Predicted effects of mutations in a nanobody against an EfeO-type cupredoxin-like domain

The target was the EfeO-type cupredoxin-like domain-containing protein from Shimazuella, and the binder was a nanobody; residues are numbered sequentially along each chain as shown.

Target sequence: MCIPLAVLAIVQLSNSTILHANTQKSSTQKTSYQEATIEVNENGYSPNQISLKVGIPAKLHFQKKSSSGCLSYLSIPDQGIHRELKSGDNIISFTPKKSGTIKFSCGMGMYHGSLILK

Starting nanobody sequence: QVQLVETGGGSVQAGDSLTLSCAASERNVRIVDMGWYRQVPGKEREPVAALSLSDGRTNYADSVEGRFTISRDNAKNTMYLRMSSLKPEDTAVYYCAALARTRYGVTGLYWGQGTQVTVSS

Here is the predicted structure of the unmutated complex.
């Protein structure tokens, strides 16, 4: 008995669909995405406003530079993201589906940022 | 899960001090941060103060910096907010909040039921 293909479809997780850094070498498959880098430091998020295009997969790099209580945790409630950040690069991936503004914050909400979706 | 019980609210005059307490009990999660929020009717809850349980660092909202002090008694698993130089603008329901994580790294924010602070002119 084969496992239903619907089970494989359900395993679509928050993982990035980025297959190669150099996406233009093959005529069979292209990956189009947008990237942004957010520094997480003792003063919060830099930048604290990020513009993203609706309909294009986004790859956000939260680069944690130093330990800071609240800033060790990231919350993006609109996307169901609530997690601890590791030192260094923390990748958050999603595809914006509608225009508007969604907010992100540290775990206790003392520092904030916005994703501007156009 | 996390249960938080606030005490110490009440009515005071402008310029007075008041100390809020939050007793925490957790099960199957680790509390990593604690803090206080407040809410005025018709507005969103806003963060007031936070304390990291890992390194003791504190953060305060600009509106309370220098007037409020957050602290913790580890033996009693109890957090405090000492509020000095109270102003009528500090009138709100104050909520204890705790950030807890599972062993899998997922975090959630938990709330107490709130305690009223009223500051009269």
């Amino acid at each position: 008995m084969c496992i239903p293909l619907a089970v494989l479809a359900i395993v679509q997780l928050s993982n990035s669909t980025i297959l190669h850094a150099n996406t233009q070498k093959s005529s069979t498959q292209k990956t189009s995405y947008q990237e942004a880098t957010i520094e997480v430091n003792e003063n919060g998020y830099s930048p604290n406003q990020i513009s993203l295009k609706v309909g294009i997969p986004a790859k956000l790099h939260f680069q944690k530079k130093s330990s800071s209580g609240c800033l060790s945790y990231l919350s993006i409630p609109d996307q169901g993201i609530h997690r601890e950040l590791k030192s260094g690069d923390n990748i958050i991936s999603f595809t914006p589906k509608k225009s508007g503004t969604i907010k992100f914050s540290c775990g206790m909400g003392m520092y904030h940022g916005s994703l501007i979706l156009k | 899960q996390v249960q938080l019980v606030e005490t110490g609210g009440g009515s005071v005059q402008a310029g007075d001090s008041l100390t809020l307490s939050c007793a925490a009990s957790e099960r199957n999660v680790r509390i990593v941060d604690m803090g206080w929020y407040r809410q005025v009717p018709g507005k969103e809850r806003e963060p007031v103060a936070a304390l990291s349980l890992s390194d003791g660092r504190t953060n305060y909202a600009d509106s309370v910096e220098g007037r409020f002090t957050i602290s913790r008694d580890n033996a009693k698993n109890t957090m405090y907010l000492r509020m000095s130089s109270l102003k009528p603008e500090d009138t709100a329901v104050y909520y204890c909040a705790a950030l807890a994580r599972t062993r899998y790294g997922v975090t959630g924010l938990y709330w107490g039921q709130g305690t009223q602070v009223t500051v009269s002119s």

All structures and outcomes reported here were computed by a model; none was measured in an experiment.

Adding D55E to the binder was predicted to make binding much weaker. D55 sits in CDR2, and in the parent it only grazed S67 and G69 of the target. The glutamate carries the same charge on a longer side chain, yet the model could not place it reliably against the target. Since charge was unchanged, the extra length was probably what this spot tolerated poorly. D55 was kept.

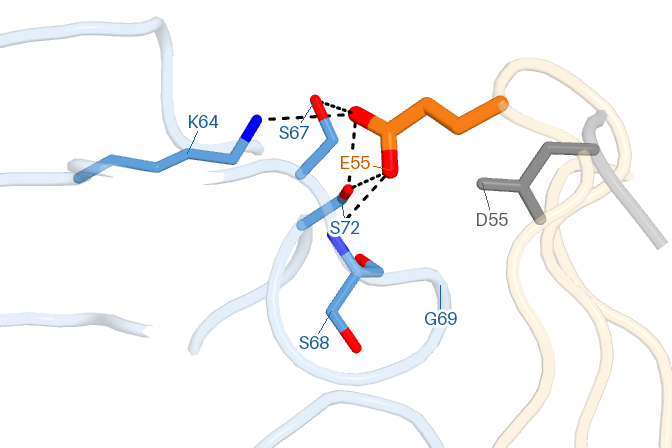
D55E in close-up, with the old side chain in gray, the new one in orange and target residues K64, S67, S68, G69 and S72 in blue. Dashes in these pictures mark polar contacts in a single prediction; the text counts only contacts that most of the models share.

The next variant carried D55S, R57K and L99F on the binder; affinity was predicted to decrease relative to the parent. S55, in CDR2, held no lasting contact with the target. Nearby, R57 had hydrogen-bonded to the backbone of the target's S67, whereas K57 made only slight contact with S68. In CDR3, F99 kept the packing of L99 on Y73 and G107, but the neighboring T107 lost its own packing on Y73. The loss of polar contacts in CDR2 may have contributed, though three mutations made together cannot be separated. None was carried forward.

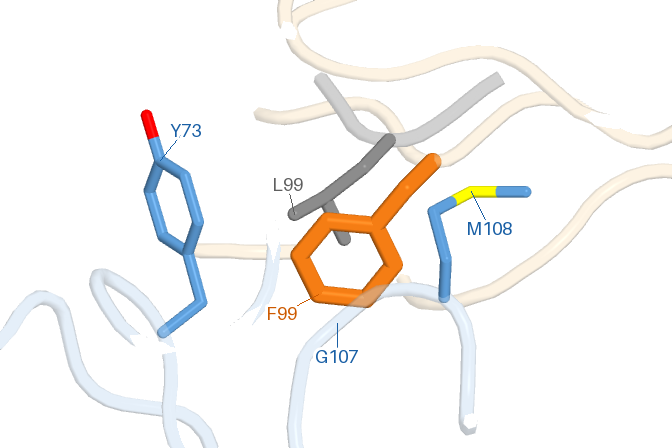
L99F in close-up, with target residues Y73, G107 and M108.

Under D33F, R57G and V106Y, the interface with the target was predicted to become weaker. D33, in CDR1, had packed on the target's M108; F33 covered G69, C70, Y73 and M108. In CDR3, V106 had merely brushed H82, while Y106 packed on Y73, H82, R83 and E84. Against these gains, G57 lacked the side chain that had hydrogen-bonded to the backbone of S67. The binder also shifted on the target: N59 exchanged its hydrogen bond with Y111 for one to the backbone of C70, and T107 left Y73. The larger contact area did not translate into a better prediction, and the contacts do not show why. The parent stayed as it was.

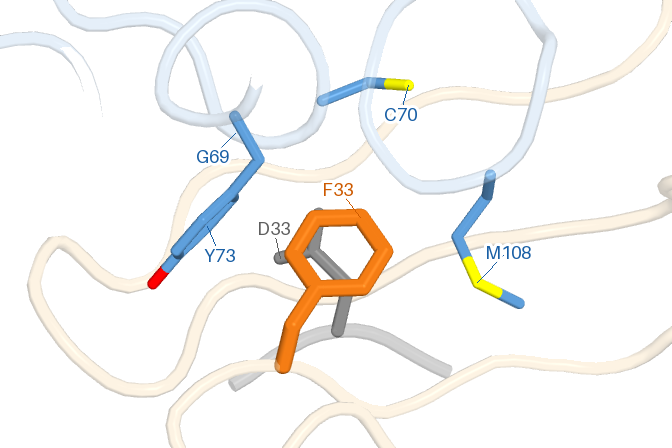
D33F in close-up, with target residues G69, C70, Y73 and M108.

Adding A97D to the binder was predicted to make binding much weaker. A97 lies in CDR3, where its small side chain came close to the target's M108 without packing firmly. With aspartate there, the model gave no dependable placement of the residue. A negative charge facing a nonpolar methionine was probably unfavorable. A97 was retained.

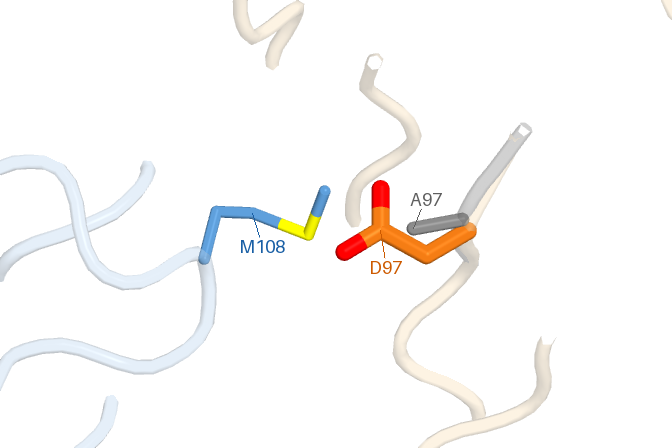
A97D laid onto the parent's pose, with target residue M108.

The next variant carried R57K, V106I and T107L on the binder; affinity was predicted to be about the same as the parent's. K57 packed on the target's S68 in place of R57's hydrogen bond to the backbone of S67. In CDR3, I106 lost the light touch of V106 on H82, while L107 packed on Y73, H82 and R83. T107 had packed on Y73 alone and had also joined its backbone to that of H82 by a hydrogen bond, which was no longer seen. Elsewhere, D33 gained Y73 and S52 gained G69, but L99 lost G107. Gains and losses appeared to offset each other, and the mutations were not adopted.

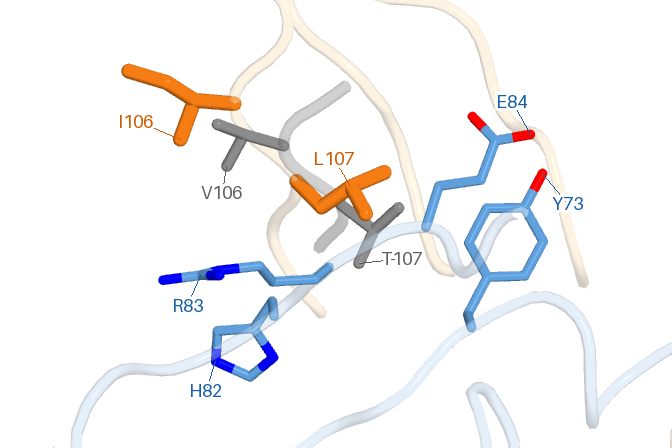
T107L and V106I in close-up, with target residues Y73, H82, R83 and E84.

Under L99F, the interface with the target was predicted to become neither stronger nor weaker. This CDR3 position had L99 packed on the target's Y73 and G107, and F99 packed on the same two residues. The one recorded loss was the packing of T107 on Y73. One nonpolar side chain probably did the work of the other. Because L99F was tested alone here, it is unlikely by itself to explain the weaker prediction when it was combined with D55S and R57K. L99 was kept.

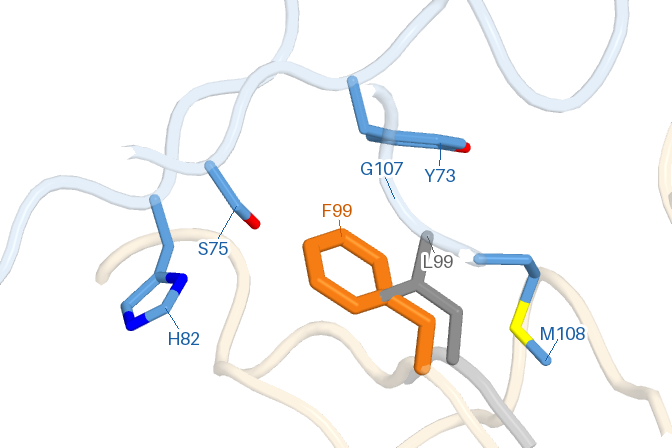
L99F in close-up, with target residues Y73, S75, H82, G107 and M108.

Adding V29S, R57K and N59L to the binder was predicted to make binding tighter. In CDR2, N59 had packed on the target's M110 and hydrogen-bonded to Y111; L59 gave up that bond and packed on both. K57 again lost the hydrogen bond to the backbone of S67 and lightly touched S68, while the unchanged D55 gained a hydrogen bond to S68. Position 29, in CDR1, had no lasting contact before or after. The nonpolar L59 probably suited M110 and Y111, but the three mutations were not tested apart. All three were carried forward in the new parent.

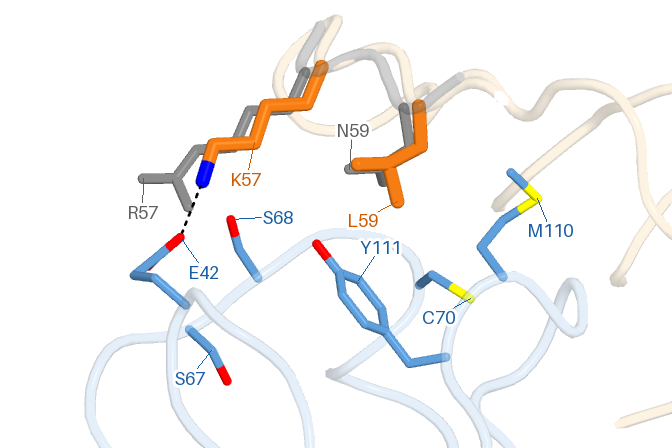
N59L and R57K in close-up, with target residues E42, S67, S68, C70, M110 and Y111.

The next variant carried D33L on the binder; affinity was predicted to increase relative to the parent. D33 had packed only on the target's M108. L33, at the same CDR1 position, packed on G69, C70, Y73, G107 and M108. Replacing a charged side chain with a nonpolar one probably suited this largely nonpolar surface. As the only change, D33L accounts for the predicted gain, and it joined V29S, R57K and N59L in the parent.

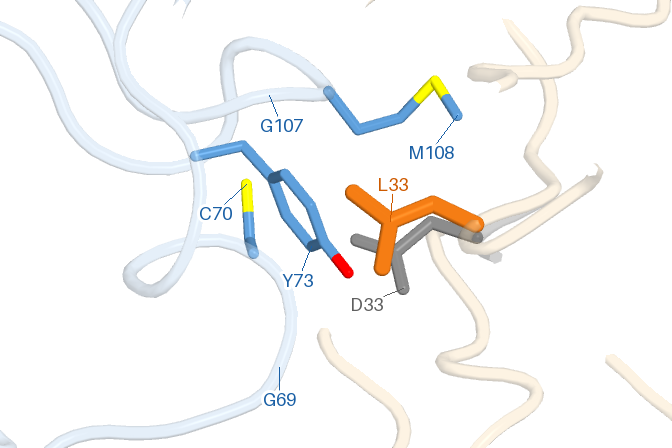
D33L in close-up, with target residues G69, C70, Y73, G107 and M108.

Under L33F, S52T and L109S, the interface with the target was predicted to become much weaker. In the parent, L33 covered G69, C70, Y73, G107 and M108 of the target, S52 in CDR2 lightly touched G69, and L109 in CDR3 packed on M108. None of the three replacements could be positioned with confidence. L109S exchanged a nonpolar side chain for a small polar one beside M108, which may have cost packing, but the design does not show which mutation did the damage. The parent was unchanged.

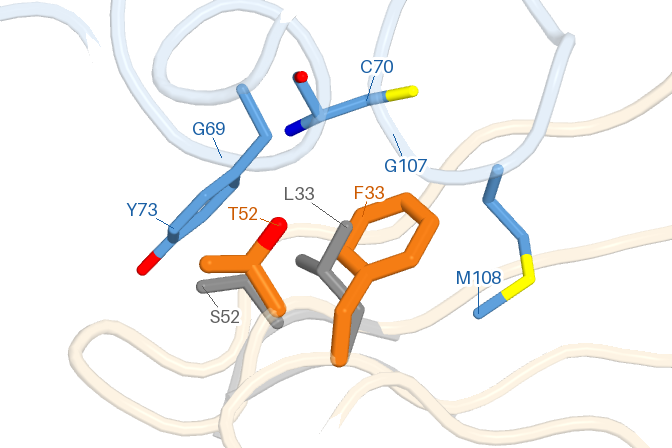
L33F and S52T laid onto the parent's pose, with target residues G69, C70, Y73, G107 and M108.

Adding S29V, L59H and L99I to the binder was predicted to make binding tighter. L59 had packed on the target's M110 and Y111; H59 kept both, added C70 and hydrogen-bonded to the C70 backbone. In CDR3, I99 gave up most of L99's contact, retaining a slight touch on G107, while V106 now packed on Y73 and H82. S52 gained G69. There were losses too: L33 left G69, T107 left Y73, and a backbone hydrogen bond between G105 and E84 disappeared. V29, restored from the starting sequence, still had no lasting contact. Histidine's ability to pack and hydrogen-bond at once may have helped, although the gain belongs to the set. All three mutations were carried forward, alongside D33L and R57K.

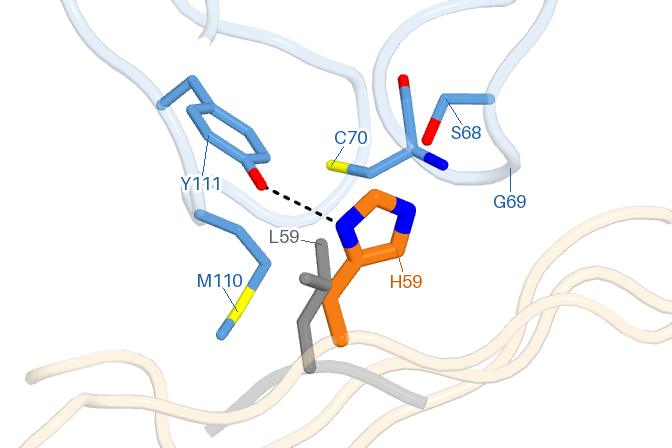
L59H in close-up, with target residues S68, G69, C70, M110 and Y111.

The next variant carried L33P, G35K and I99L on the binder; affinity was predicted to fall far below the parent's. L33 had packed on the target's C70, Y73, G107 and M108, G35 in CDR1 had sat close to M108, and I99 had only grazed G107. The model could not settle any of the new residues against the target. K35 put a long, charged side chain where glycine had none, a likely source of trouble near M108, but the three effects cannot be divided. The parent was retained.

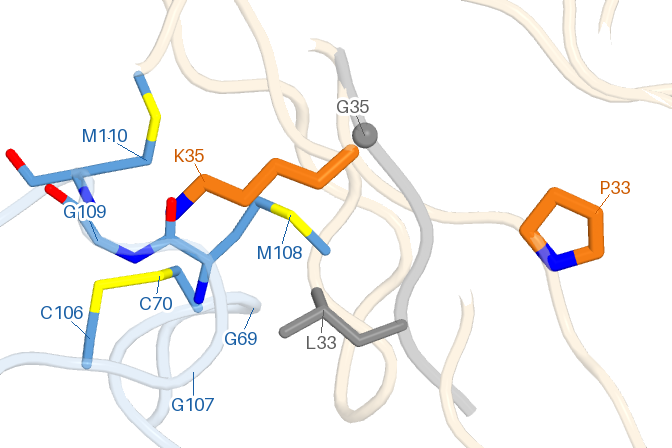
L33P and G35K laid onto the parent's pose, with target residues G69, C70, C106, G107, M108, G109 and M110.

Under L33I, A97G and T107Y, the interface with the target was predicted to become much weaker. L33 had covered C70, Y73, G107 and M108 of the target, A97 had packed on M108, and T107 had come near H82. No reliable contacts could be assigned to I33, G97 or Y107. Isoleucine is as nonpolar as leucine, so polarity does not account for the loss at position 33, and the contacts do not reveal which change mattered. None was adopted.

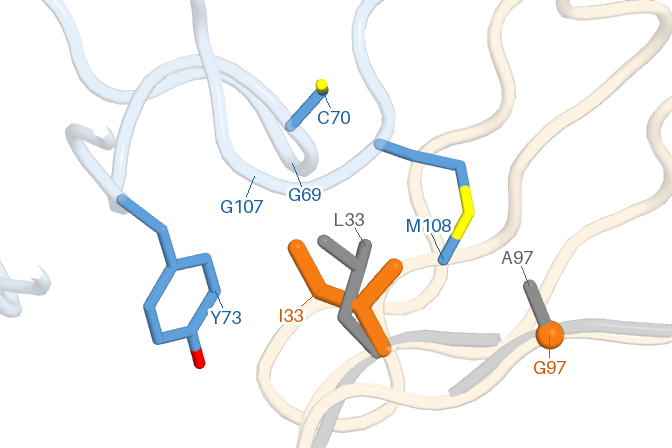
L33I and A97G laid onto the parent's pose, with target residues G69, C70, Y73, G107 and M108.

Adding L33H, R101V and V106I to the binder was predicted to make binding much weaker. Two established contacts were altered at once: the packing of L33 on the target's C70, Y73, G107 and M108, and the salt bridge from R101 in CDR3 to E84. V106, which had packed on Y73, H82 and R83, was also replaced. None of the new side chains had a trustworthy position. Valine cannot form a salt bridge, so losing the charge at 101 probably hurt, but its share remains unknown. The parent stood.

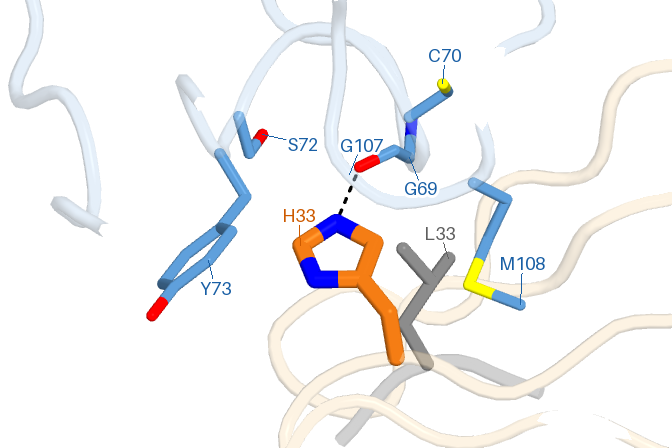
L33H in close-up, with target residues G69, C70, S72, Y73, G107 and M108.

The next variant carried L33F, D55G and L109S on the binder; affinity was predicted to drop far below the parent's. L33 and L109 had both packed on the target's M108, with L33 also reaching C70, Y73 and G107, while D55 had lightly touched S68 and G69. The replacements had no settled placement. L33F and L109S had also appeared together in the earlier set with S52T, so neither design separates them. Reduced nonpolar packing from L109S is a plausible contributor. The parent was kept.

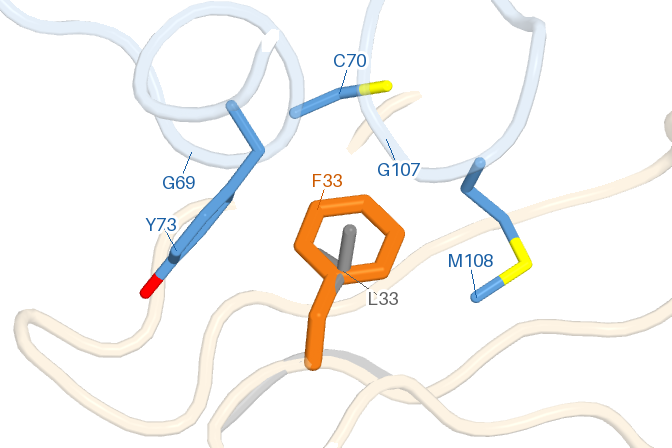
L33F laid onto the parent's pose, with target residues G69, C70, Y73, G107 and M108.

Under A98L, the interface with the target was predicted to become much weaker. A98, in CDR3, had sat lightly against the target's M108, but L98 found no lasting contact. Its neighbors changed as well: I99 gained M108, A97 lost it, and V106 lost H82 and R83. The bulkier side chain probably disturbed the loop around it. As a single mutation, A98L carries the whole predicted loss. A98 was retained.

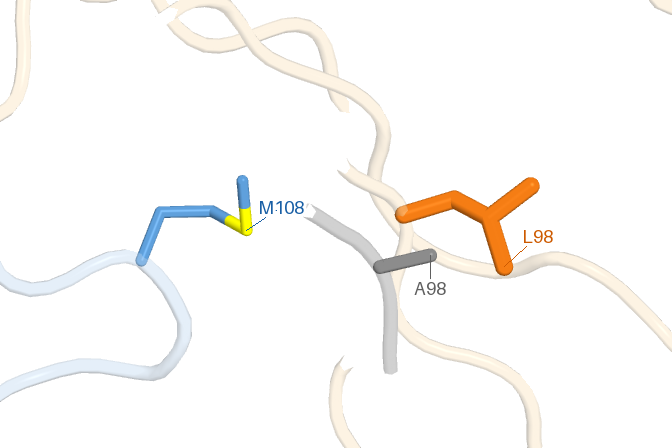
A98L in close-up, with target residue M108.

Adding V32M, A97F and A98I to the binder was predicted to make binding much weaker. V32, in CDR1, had packed on the target's Y73, A97 had packed on M108, and A98 had lightly touched M108. All three replacements were larger, and none could be placed convincingly. Crowding is a likely cause, especially in CDR3, though the mutations were not separated. The parent was unchanged.

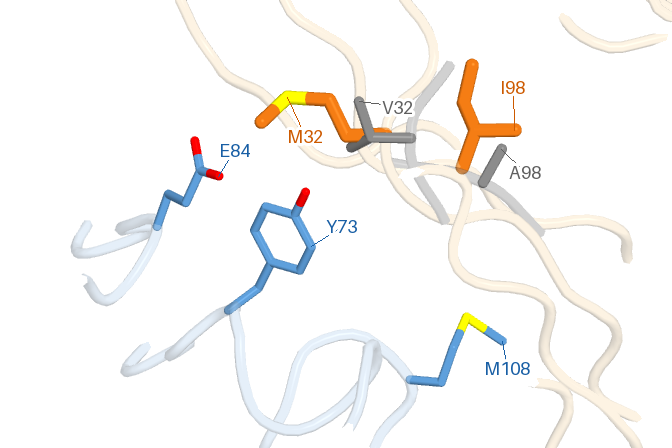
V32M and A98I in close-up, with target residues Y73, E84 and M108.

The next variant carried A97M on the binder; affinity was predicted to fall far below the parent's. A97 had packed on the target's M108. M97 is also nonpolar, but it had no dependable position at the interface. Its greater size was probably the problem, since its polarity was suitable. A97 was kept.

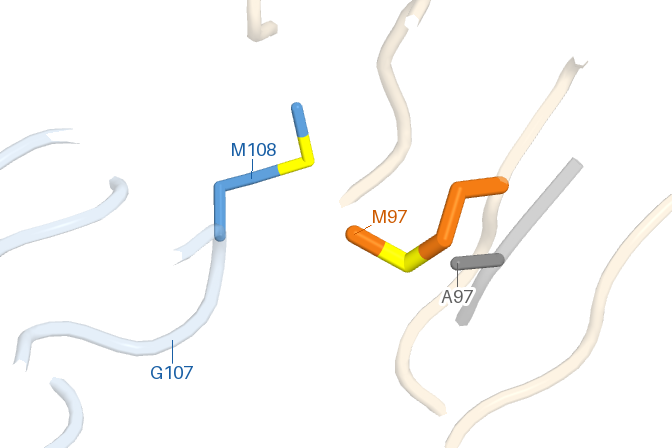
A97M in close-up, with target residues G107 and M108.

The best design overall was therefore the one reached with S29V, L59H and L99I. It differed from the starting nanobody by D33L, R57K, N59H and L99I, and its predicted binding was much stronger than the start's.

Best nanobody sequence: QVQLVETGGGSVQAGDSLTLSCAASERNVRIVLMGWYRQVPGKEREPVAALSLSDGKTHYADSVEGRFTISRDNAKNTMYLRMSSLKPEDTAVYYCAAIARTRYGVTGLYWGQGTQVTVSS

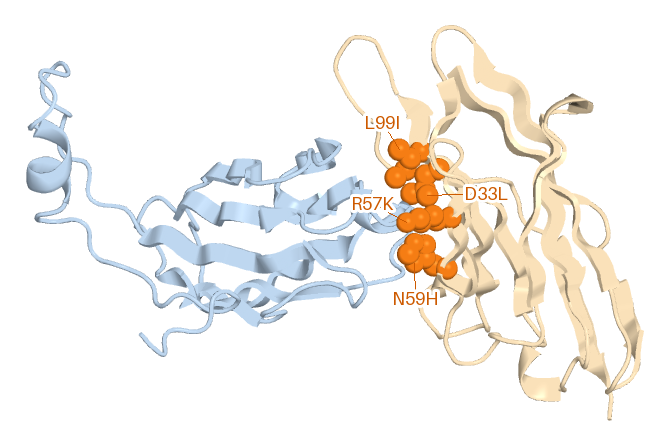
The whole complex, with the target in pale blue, the binder in pale orange and the side chains that differ from the start as orange spheres.

Taken together, the predictions favor a binder that covers the target's C70, Y73, G107 and M108 with a nonpolar side chain from CDR1. Leucine at position 33 is the best supported choice, because D33L was tested alone. Phenylalanine, isoleucine, histidine and proline all appeared in weaker designs, but always with other mutations, so none is excluded on its own.

At position 59 in CDR2, the predictions favor a side chain that packs on M110 and Y111. Leucine and then histidine accompanied gains, and histidine also hydrogen-bonded to the backbone of C70. Lysine at 57 was compatible with the best design, but its own benefit was never isolated. Aspartate at 55 is best left alone: D55E was much weaker by itself, and serine and glycine there appeared only in weaker combinations.

In CDR3, positions 97 and 98 call for alanine near M108. A97D, A97M and A98L each failed singly in the predictions, which argues against charge at 97 and against added bulk at either position. Position 99 is more forgiving, as leucine and phenylalanine were predicted equivalent in the starting background. Keeping L109 against M108, V32 against Y73 and R101 paired with E84 is prudent, although their replacements were tested only in combination. More contact is not a sufficient goal: the set containing D33F and V106Y touched more of the target and was still predicted to bind less well.